The starting design is an 89-residue minibinder that sits against an AlpA family phage regulatory protein, meeting it with its strands, a long loop and its second helix.

Target: MIEKYYRVKDLVNYPERPAKDYVDRSGRRRRLSHKPASTGLLNIAESTFWKMIRRGDFPEPTYLTASMPTWKESQIKQWLEQKGKQVA

Starting design: GPDDPDGPVVTLVEDPDGNRKYVVNFKPAEGELYHMVMTPGEDGIDQRPVSLAEARALEARPIAPPLYLPSDLTLSDIAEIIAAEIADQ

Backbone model:
């Protein structure tokens, strides 16, 4: 069985986003469409996840490309087990 | 940015190898200024955090004017905006 890899978008929660306007680099008015809320595997906010990464509080990723961080299921399970010991 | 001093600023740069990157300066509501490099990937936009020093080094050679965005956007929203910009190229 091939081991599953997770990206950031698979791990974190995203809040509902209402439709939003912005001005692009060329000065054109653009619109981000509505997006429903979603829940990731870790059930944490995206901002919390990046804070953990900056502090070194999450396993080092495996890069599938030069800029695409991923994590193996075994890395995440091991990290969760370690956190359970610290909390218990 | 010009109208929102806490809003994200996105700078399009070219690294020494000629690869285009988006340097994102982002201030989360409950934190300090944050630096991210965003690049196109196979399934969207890849992101990695970078140090202030790396961000400043990349921003020294911009290839377009900075993009100023509203402060109520998430990093995911910014990645979506960058993806739309790339699609227009």
């Amino acid at each position: 069985m091939i081991e599953k890899y997770y990206r950031v978008k698979d791990l974190v929660n995203y809040p509902e986003r209402p439709a939003k306007d912005y001005v692009d680099r060329s000065g054109r008015r653009r619109r981000l469409s509505h997006k429903p809320a979603s829940t990731g595997l870790l059930n944490i906010a995206e901002s919390t996840f990046w804070k953990m990464i900056r502090r070194g509080d999450f396993p080092e990723p495996t890069y599938l490309t030069a800029s695409m961080p991923t994590w193996k299921e075994s890395q995440i399970k091991q990290w969760l087990e370690q956190k359970g010991k610290q909390v218990a | 940015g010009p109208d929102d001093p806490d809003g994200p600023v996105v700078t399009l740069v070219e690294d020494p190898d000629g690869n285009r990157k988006y340097v994102v300066n982002f201030k989360p509501a409950e934190g300090e200024l944050y630096h991210m490099v965003m690049t196109p990937g196979e399934d969207g936009i890849d992101q990695r955090p970078v140090s202030l020093a790396e961000a400043r080094a990349l921003e020294a050679r911009p290839i377009a004017p900075p993009l100023y965005l509203p402060s109520d956007l998430t990093l995911s929203d910014i990645a979506e905006i960058i993806a739309a910009e790339i699609a227009d190229q």

The binder's strands cover the target helix bearing Trp50 and Arg54 and reach the loop around Ser67. Its long loop and second helix lie across the target's Tyr22 and Leu32, among basic side chains such as Arg17, Lys20 and Arg25. All structures and binding changes here are computed predictions, not measurements.

The first trial makes two changes in the binder's second helix, L75K and D77N. Leu75 rests on the target's Trp50, while Asp77 forms a salt bridge with target Arg17 and touches Leu32. So altered, the binder is predicted to bind far less readily, and the starting design remains the current lead. The variant cannot be placed reliably on the target. Putting a charge in place of a hydrophobic contact and neutralizing a salt bridge are both plausible causes.

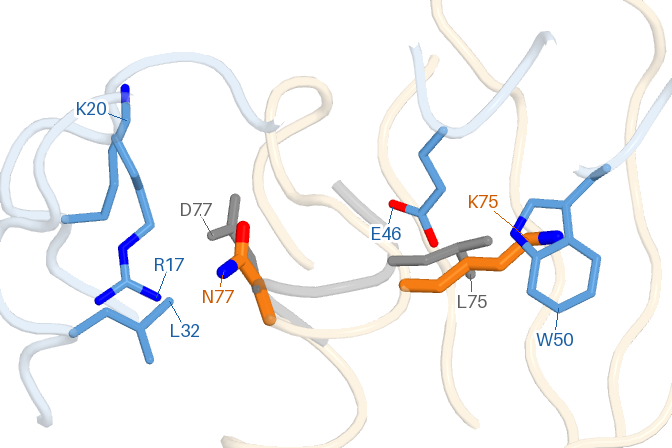
L75K and D77N near target Arg17, Leu32 and Trp50, with old side chains gray, new ones orange and target residues blue. Throughout, dashed lines are the polar contacts of just the one model drawn; the text goes by what most predictions agree on, which may be fewer bonds.

The next trial pairs P28D with L73F. The binder's Pro28, in the second strand, has no stable partner, and its loop residue Leu73 leans on target Lys20. For this variant, predicted binding strengthens, and it becomes the current lead. Phe73 spans the target's Lys20, Tyr22 and Leu32, whereas Asp28 only grazes target Lys51. Elsewhere, binder Glu32 gains a salt bridge to target Arg54. The larger ring probably covers the hydrophobic patch more fully, though neither change is tested alone.

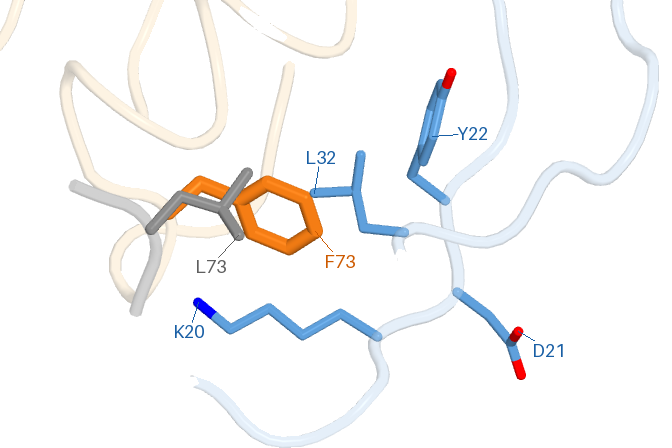
L73F beside target Lys20, Tyr22 and Leu32.

Y22D and I81M follow. The binder's own Tyr22, in the second strand, brushes target Arg25, and its helical Ile81 lies against the target's Tyr22 and Leu32. If both changes are made, the binder is expected to bind about equally well, so neither is kept. Asp22 forms a salt bridge with target Arg25, while Met81 holds target Tyr22 but loses Leu32. A gain and a loss may cancel.

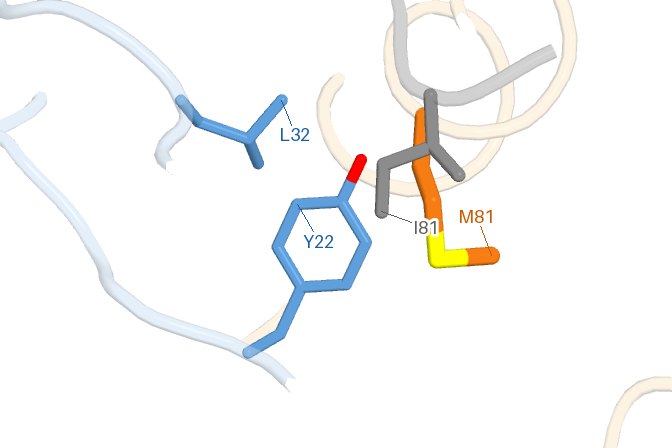
I81M beside target Tyr22 and Leu32.

I81E and E85V swap the character of two positions on the second helix. Ile81 covers the target's Tyr22 and Leu32, and Glu85 pairs with target Arg25. If the binder undergoes these changes, its complex is predicted to form far less readily, and the current lead stands. No dependable binding arrangement emerges. The likely trouble is a carboxylate facing a hydrophobic patch, an arginine deprived of its partner, or both.

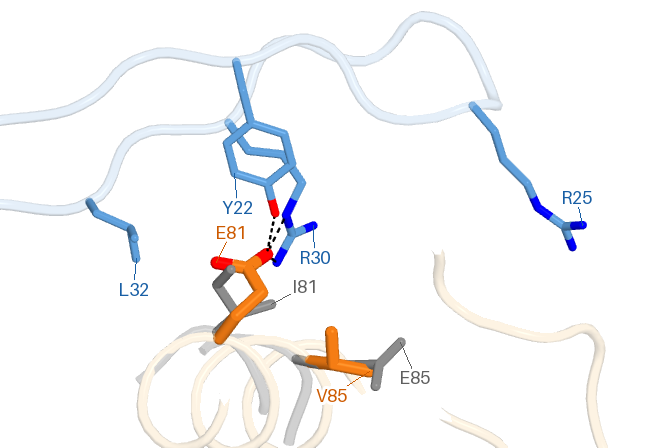
I81E and E85V with target Tyr22, Arg25 and Leu32.

D46V alters the fourth strand, where Asp46 hydrogen-bonds to target Thr65 and touches Ser67 and Met68. Carrying D46V, the design is predicted to be a stronger binder than the current lead, which it replaces. Val46 settles against target Ser67 and Pro69. Other contacts shift too: binder Asp28 pairs with target Lys51 and binder Pro49 meets target Ile53, although hydrogen bonds to the backbone of target Ala66 and Ser67 are lost. Valine favors strands and is easier to bury than aspartate, which may help the sheet seat itself.

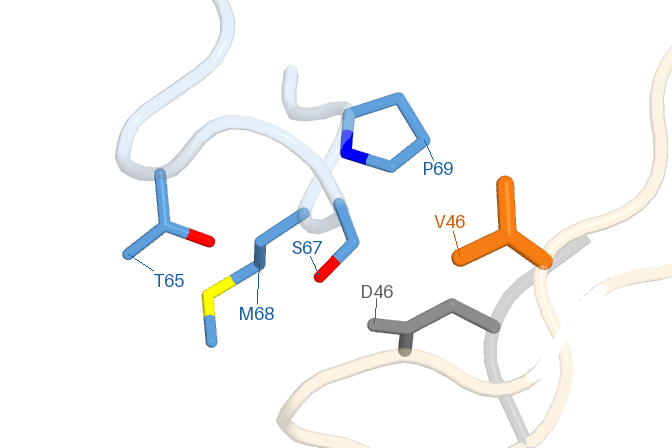
D46V among target Thr65, Ser67, Met68 and Pro69.

L67R comes with D88N. In the binder's long loop, Leu67 lies on target Asp24 and Arg25. Near the end of its second helix, Asp88 pairs with target Arg30 but sits close to the like-charged Asp24. The modelled binder now binds less readily, and both changes are dropped. Arg67 hydrogen-bonds to the backbone of target Val23 but leaves Arg25, Asn88 hardly reaches target Arg30, and binder Leu69 comes off target Tyr22. A positive charge near the target's Arg25 may unsettle the loop.

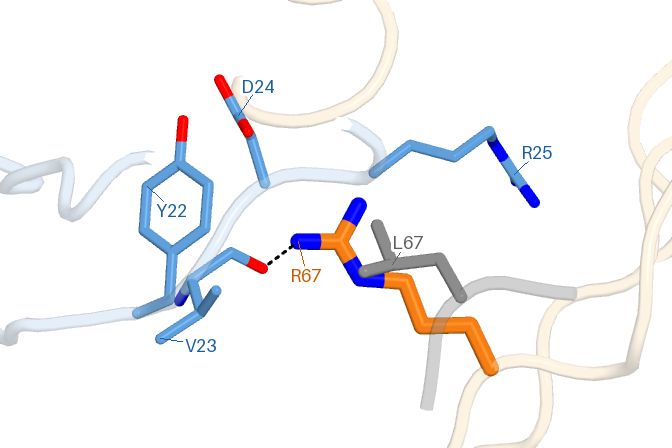
L67R beside target Val23, Asp24 and Arg25.

D43F and E80L replace two acids with hydrophobic residues. The binder's loop residue Asp43 forms a salt bridge with target Arg7, and its helical Glu80 bridges target Arg17 and Lys35 while touching Leu32. For this variant, computed binding strength falls sharply, leaving the current lead in place. Phe43 lies on target Thr65 and Met68, and Leu80 only skims target Arg17 and Leu32. The new packing apparently cannot repay the lost salt bridges.

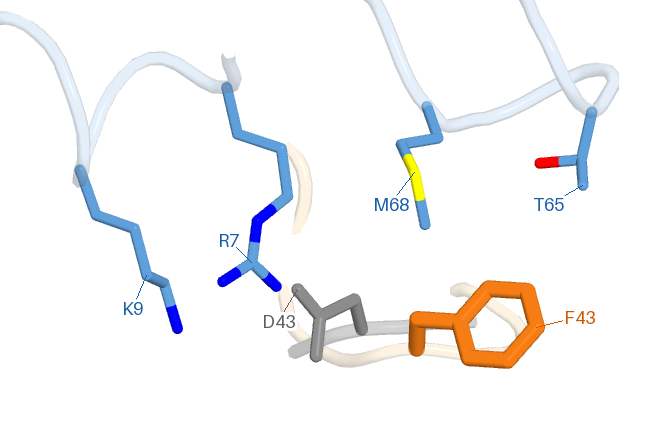
D43F near target Arg7, Thr65 and Met68.

D88M is tried alone, removing the binder acid that lies between the target's Arg30 and Asp24. With this change, the binder is expected to bind about as well, and it is not adopted. Met88 rests against target Arg30. Packing and relief from repulsion may offset the missing salt bridge, or the position may simply matter little.

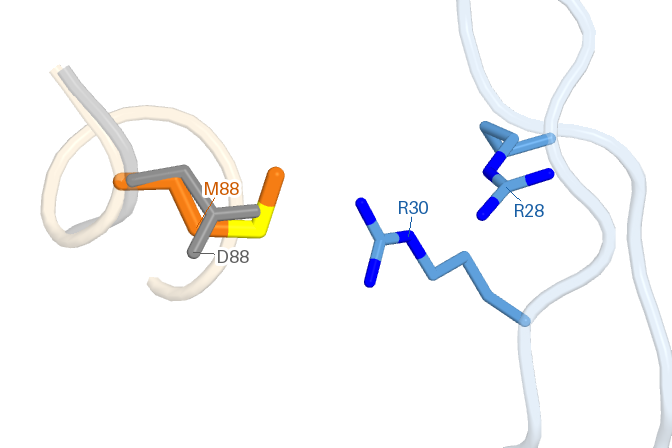
D88M beside target Arg28 and Arg30.

Q47F accompanies D88A. Gln47, on the binder's fourth strand, touches target Trp50, and Asp88 pairs with target Arg30. After these changes, the complex is predicted to form about as readily, so the current lead is retained. Phe47 still meets target Trp50, while Ala88 has no lasting contact, and binder Asp43 loses its bridge to target Arg7. Position 88 thus seems tolerant, which points toward L67R as the source of the earlier decline with D88N.

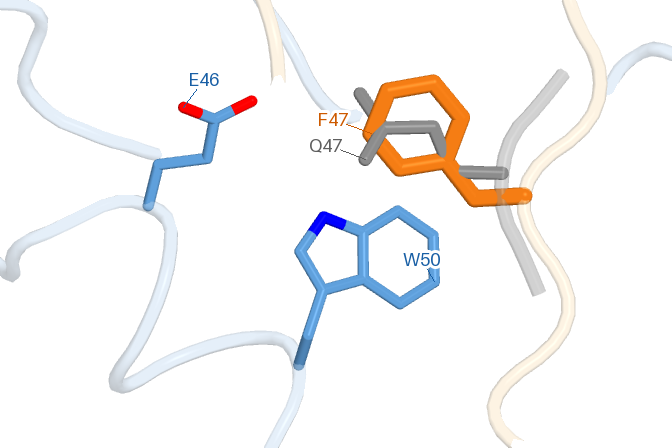
Q47F near target Glu46 and Trp50.

I78V trims a residue of the second helix that makes no consistent contact with the target. Carrying it, the design is predicted to bind much like the current lead, which stays. Val78 is also clear of the interface, so the missing methyl group probably costs little.

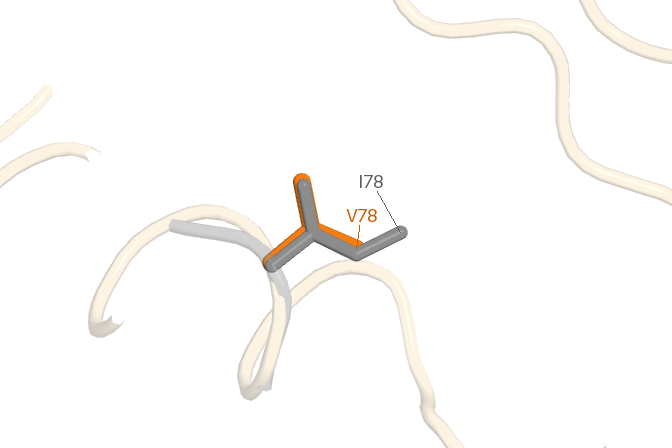
I78V, with no target residue near enough to draw.

A64Q lengthens a binder loop residue that just reaches target Arg25. The modelled binder binds about as before, and the change is set aside. Gln64 does lie against that arginine, but the added contact brings no evident benefit.

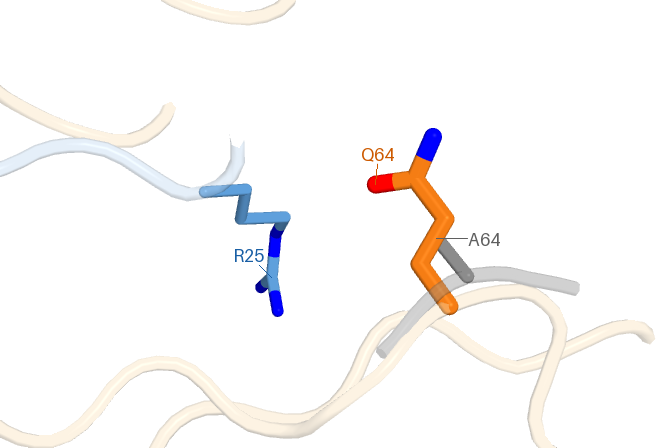
A64Q beside target Arg25.

E32Q and P49R alter the third and fourth strands. Glu32 forms a salt bridge with target Arg54, and Pro49 nestles against target Trp50 and Ile53. For this variant, predicted binding strength shrinks greatly, and neither change is carried forward. Neither new side chain holds a contact, and the binder's Asp28 and Glu30 lose their bridges to target Lys51. A long cation may fit poorly where compact proline sat, and both changes make the binder less negative opposite a basic helix.

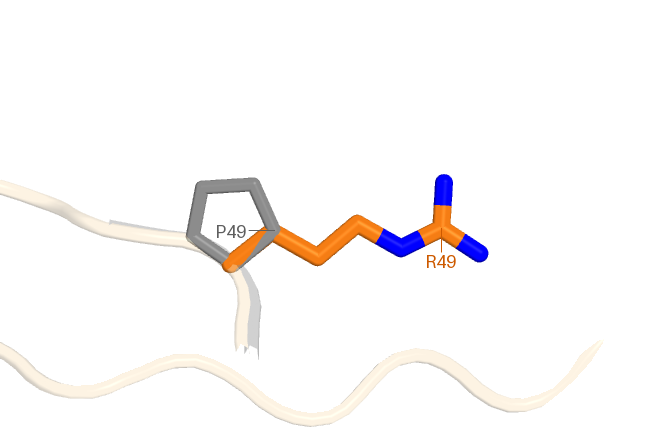
P49R, with the old binder laid onto the new pose and no target residue near enough to draw.

Y34E is combined with L69Y. The binder's Tyr34, on the third strand, lies across target Trp50, Lys51 and Arg54, and its loop residue Leu69 touches target Tyr22. If both changes are made, the binder is expected to bind better, and this variant becomes the current lead. Glu34 keeps contact with target Lys51 and takes over the salt bridge to Arg54 from binder Glu32. Tyr69 stays on target Tyr22, and binder Leu75 gains contact with target Glu46. Charge pairing and contact between aromatic rings could each contribute, but the trial does not separate them.

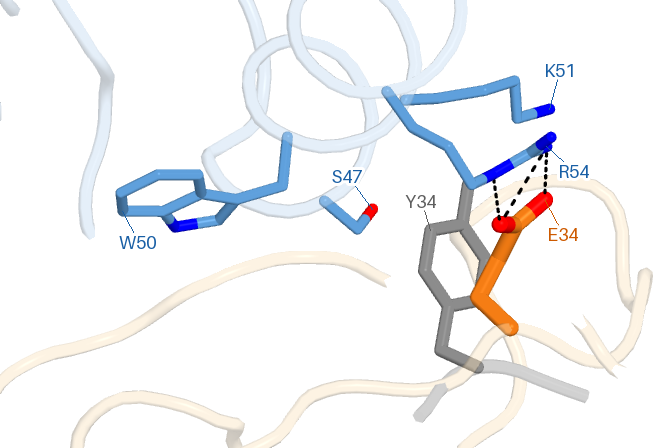
Y34E facing target Trp50, Lys51 and Arg54.

I45N makes a fourth-strand position polar where Ile45 lightly touches target Ser67. If the binder undergoes this change, its complex is predicted to form about as readily, and the current lead holds. Asn45 makes the same glancing contact, suggesting that little depends on hydrophobicity here.

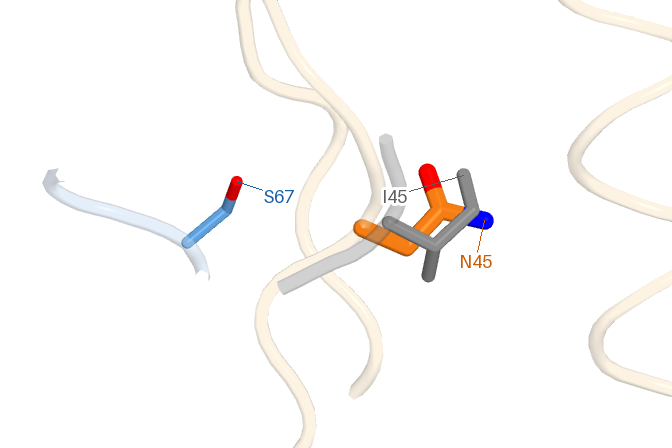
I45N beside target Ser67.

L67I moves the branch point of the binder loop residue resting on target Arg25. Carrying it, the design is predicted to be much the same binder as the current lead, so leucine stays. Ile67 preserves the contact that arginine gave up at this position, consistent with a preference for an aliphatic side chain of either shape.

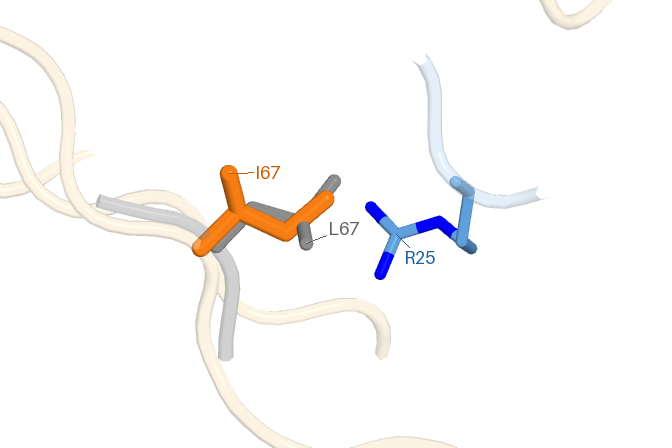
L67I beside target Arg25.

L12Q is paired with I81Y. Leu12, on the binder's first strand, leans on target Arg25, and Ile81 sits on target Tyr22 and Leu32. The binder is now predicted to bind far less readily, and the pair is rejected. Tyr81 keeps the same partners, but Gln12 scarcely reaches target Arg25. Binder Phe73 also loses target Tyr22, and binder Glu85 no longer lies along target Arg25. The bulky ring may crowd its neighbors, though weaker packing at position 12 could matter as much.

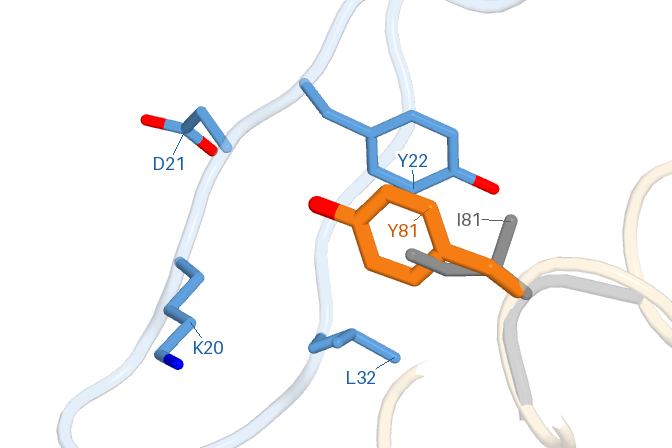
I81Y among target Lys20, Tyr22 and Leu32.

The best design of the series carries P28D, Y34E, D46V, L69Y and L73F. It is predicted to bind far better than the starting design, with a confidently modelled interface.

Final design: GPDDPDGPVVTLVEDPDGNRKYVVNFKDAEGELEHMVMTPGEDGIVQRPVSLAEARALEARPIAPPLYYPSDFTLSDIAEIIAAEIADQ

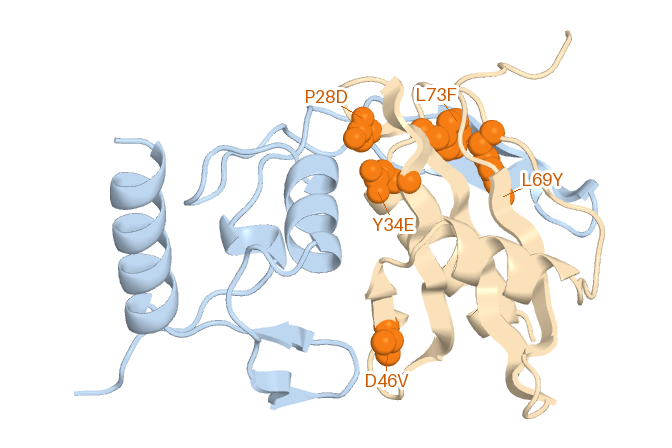
The whole final complex, with the target pale blue, the binder pale orange and side chains that differ from the start as orange spheres.

The predictions favor a binder that covers two hydrophobic patches and sets acids against the basic residues around them. On the target's Tyr22 and Leu32, they favor aromatic rings at binder positions 69 and 73 and a medium-sized nonpolar residue at 81. Around this patch, the binder's Asp72, Asp77, Glu80 and Glu85 meet the target's Arg17, Lys20, Arg25 and Lys35, while aliphatic residues at binder positions 12 and 67 flank Arg25. On the target's Trp50, the favored arrangement has binder Met36, Pro49 and Leu75, with acids at 28, 30, 32 and 34 facing target Lys51 and Arg54. Valine at binder position 46, against the target's Ser67 loop, is the only gain traced to a single change; the other preferences rest on paired changes or modelled contacts.

Binder positions 45, 47, 64, 78 and 88 tolerate the substitutions tried. The predictions argue against adding positive charge at 49, 67 or 75, placing a charge or a large ring at 81, and removing the acids at 77, 80 and 85.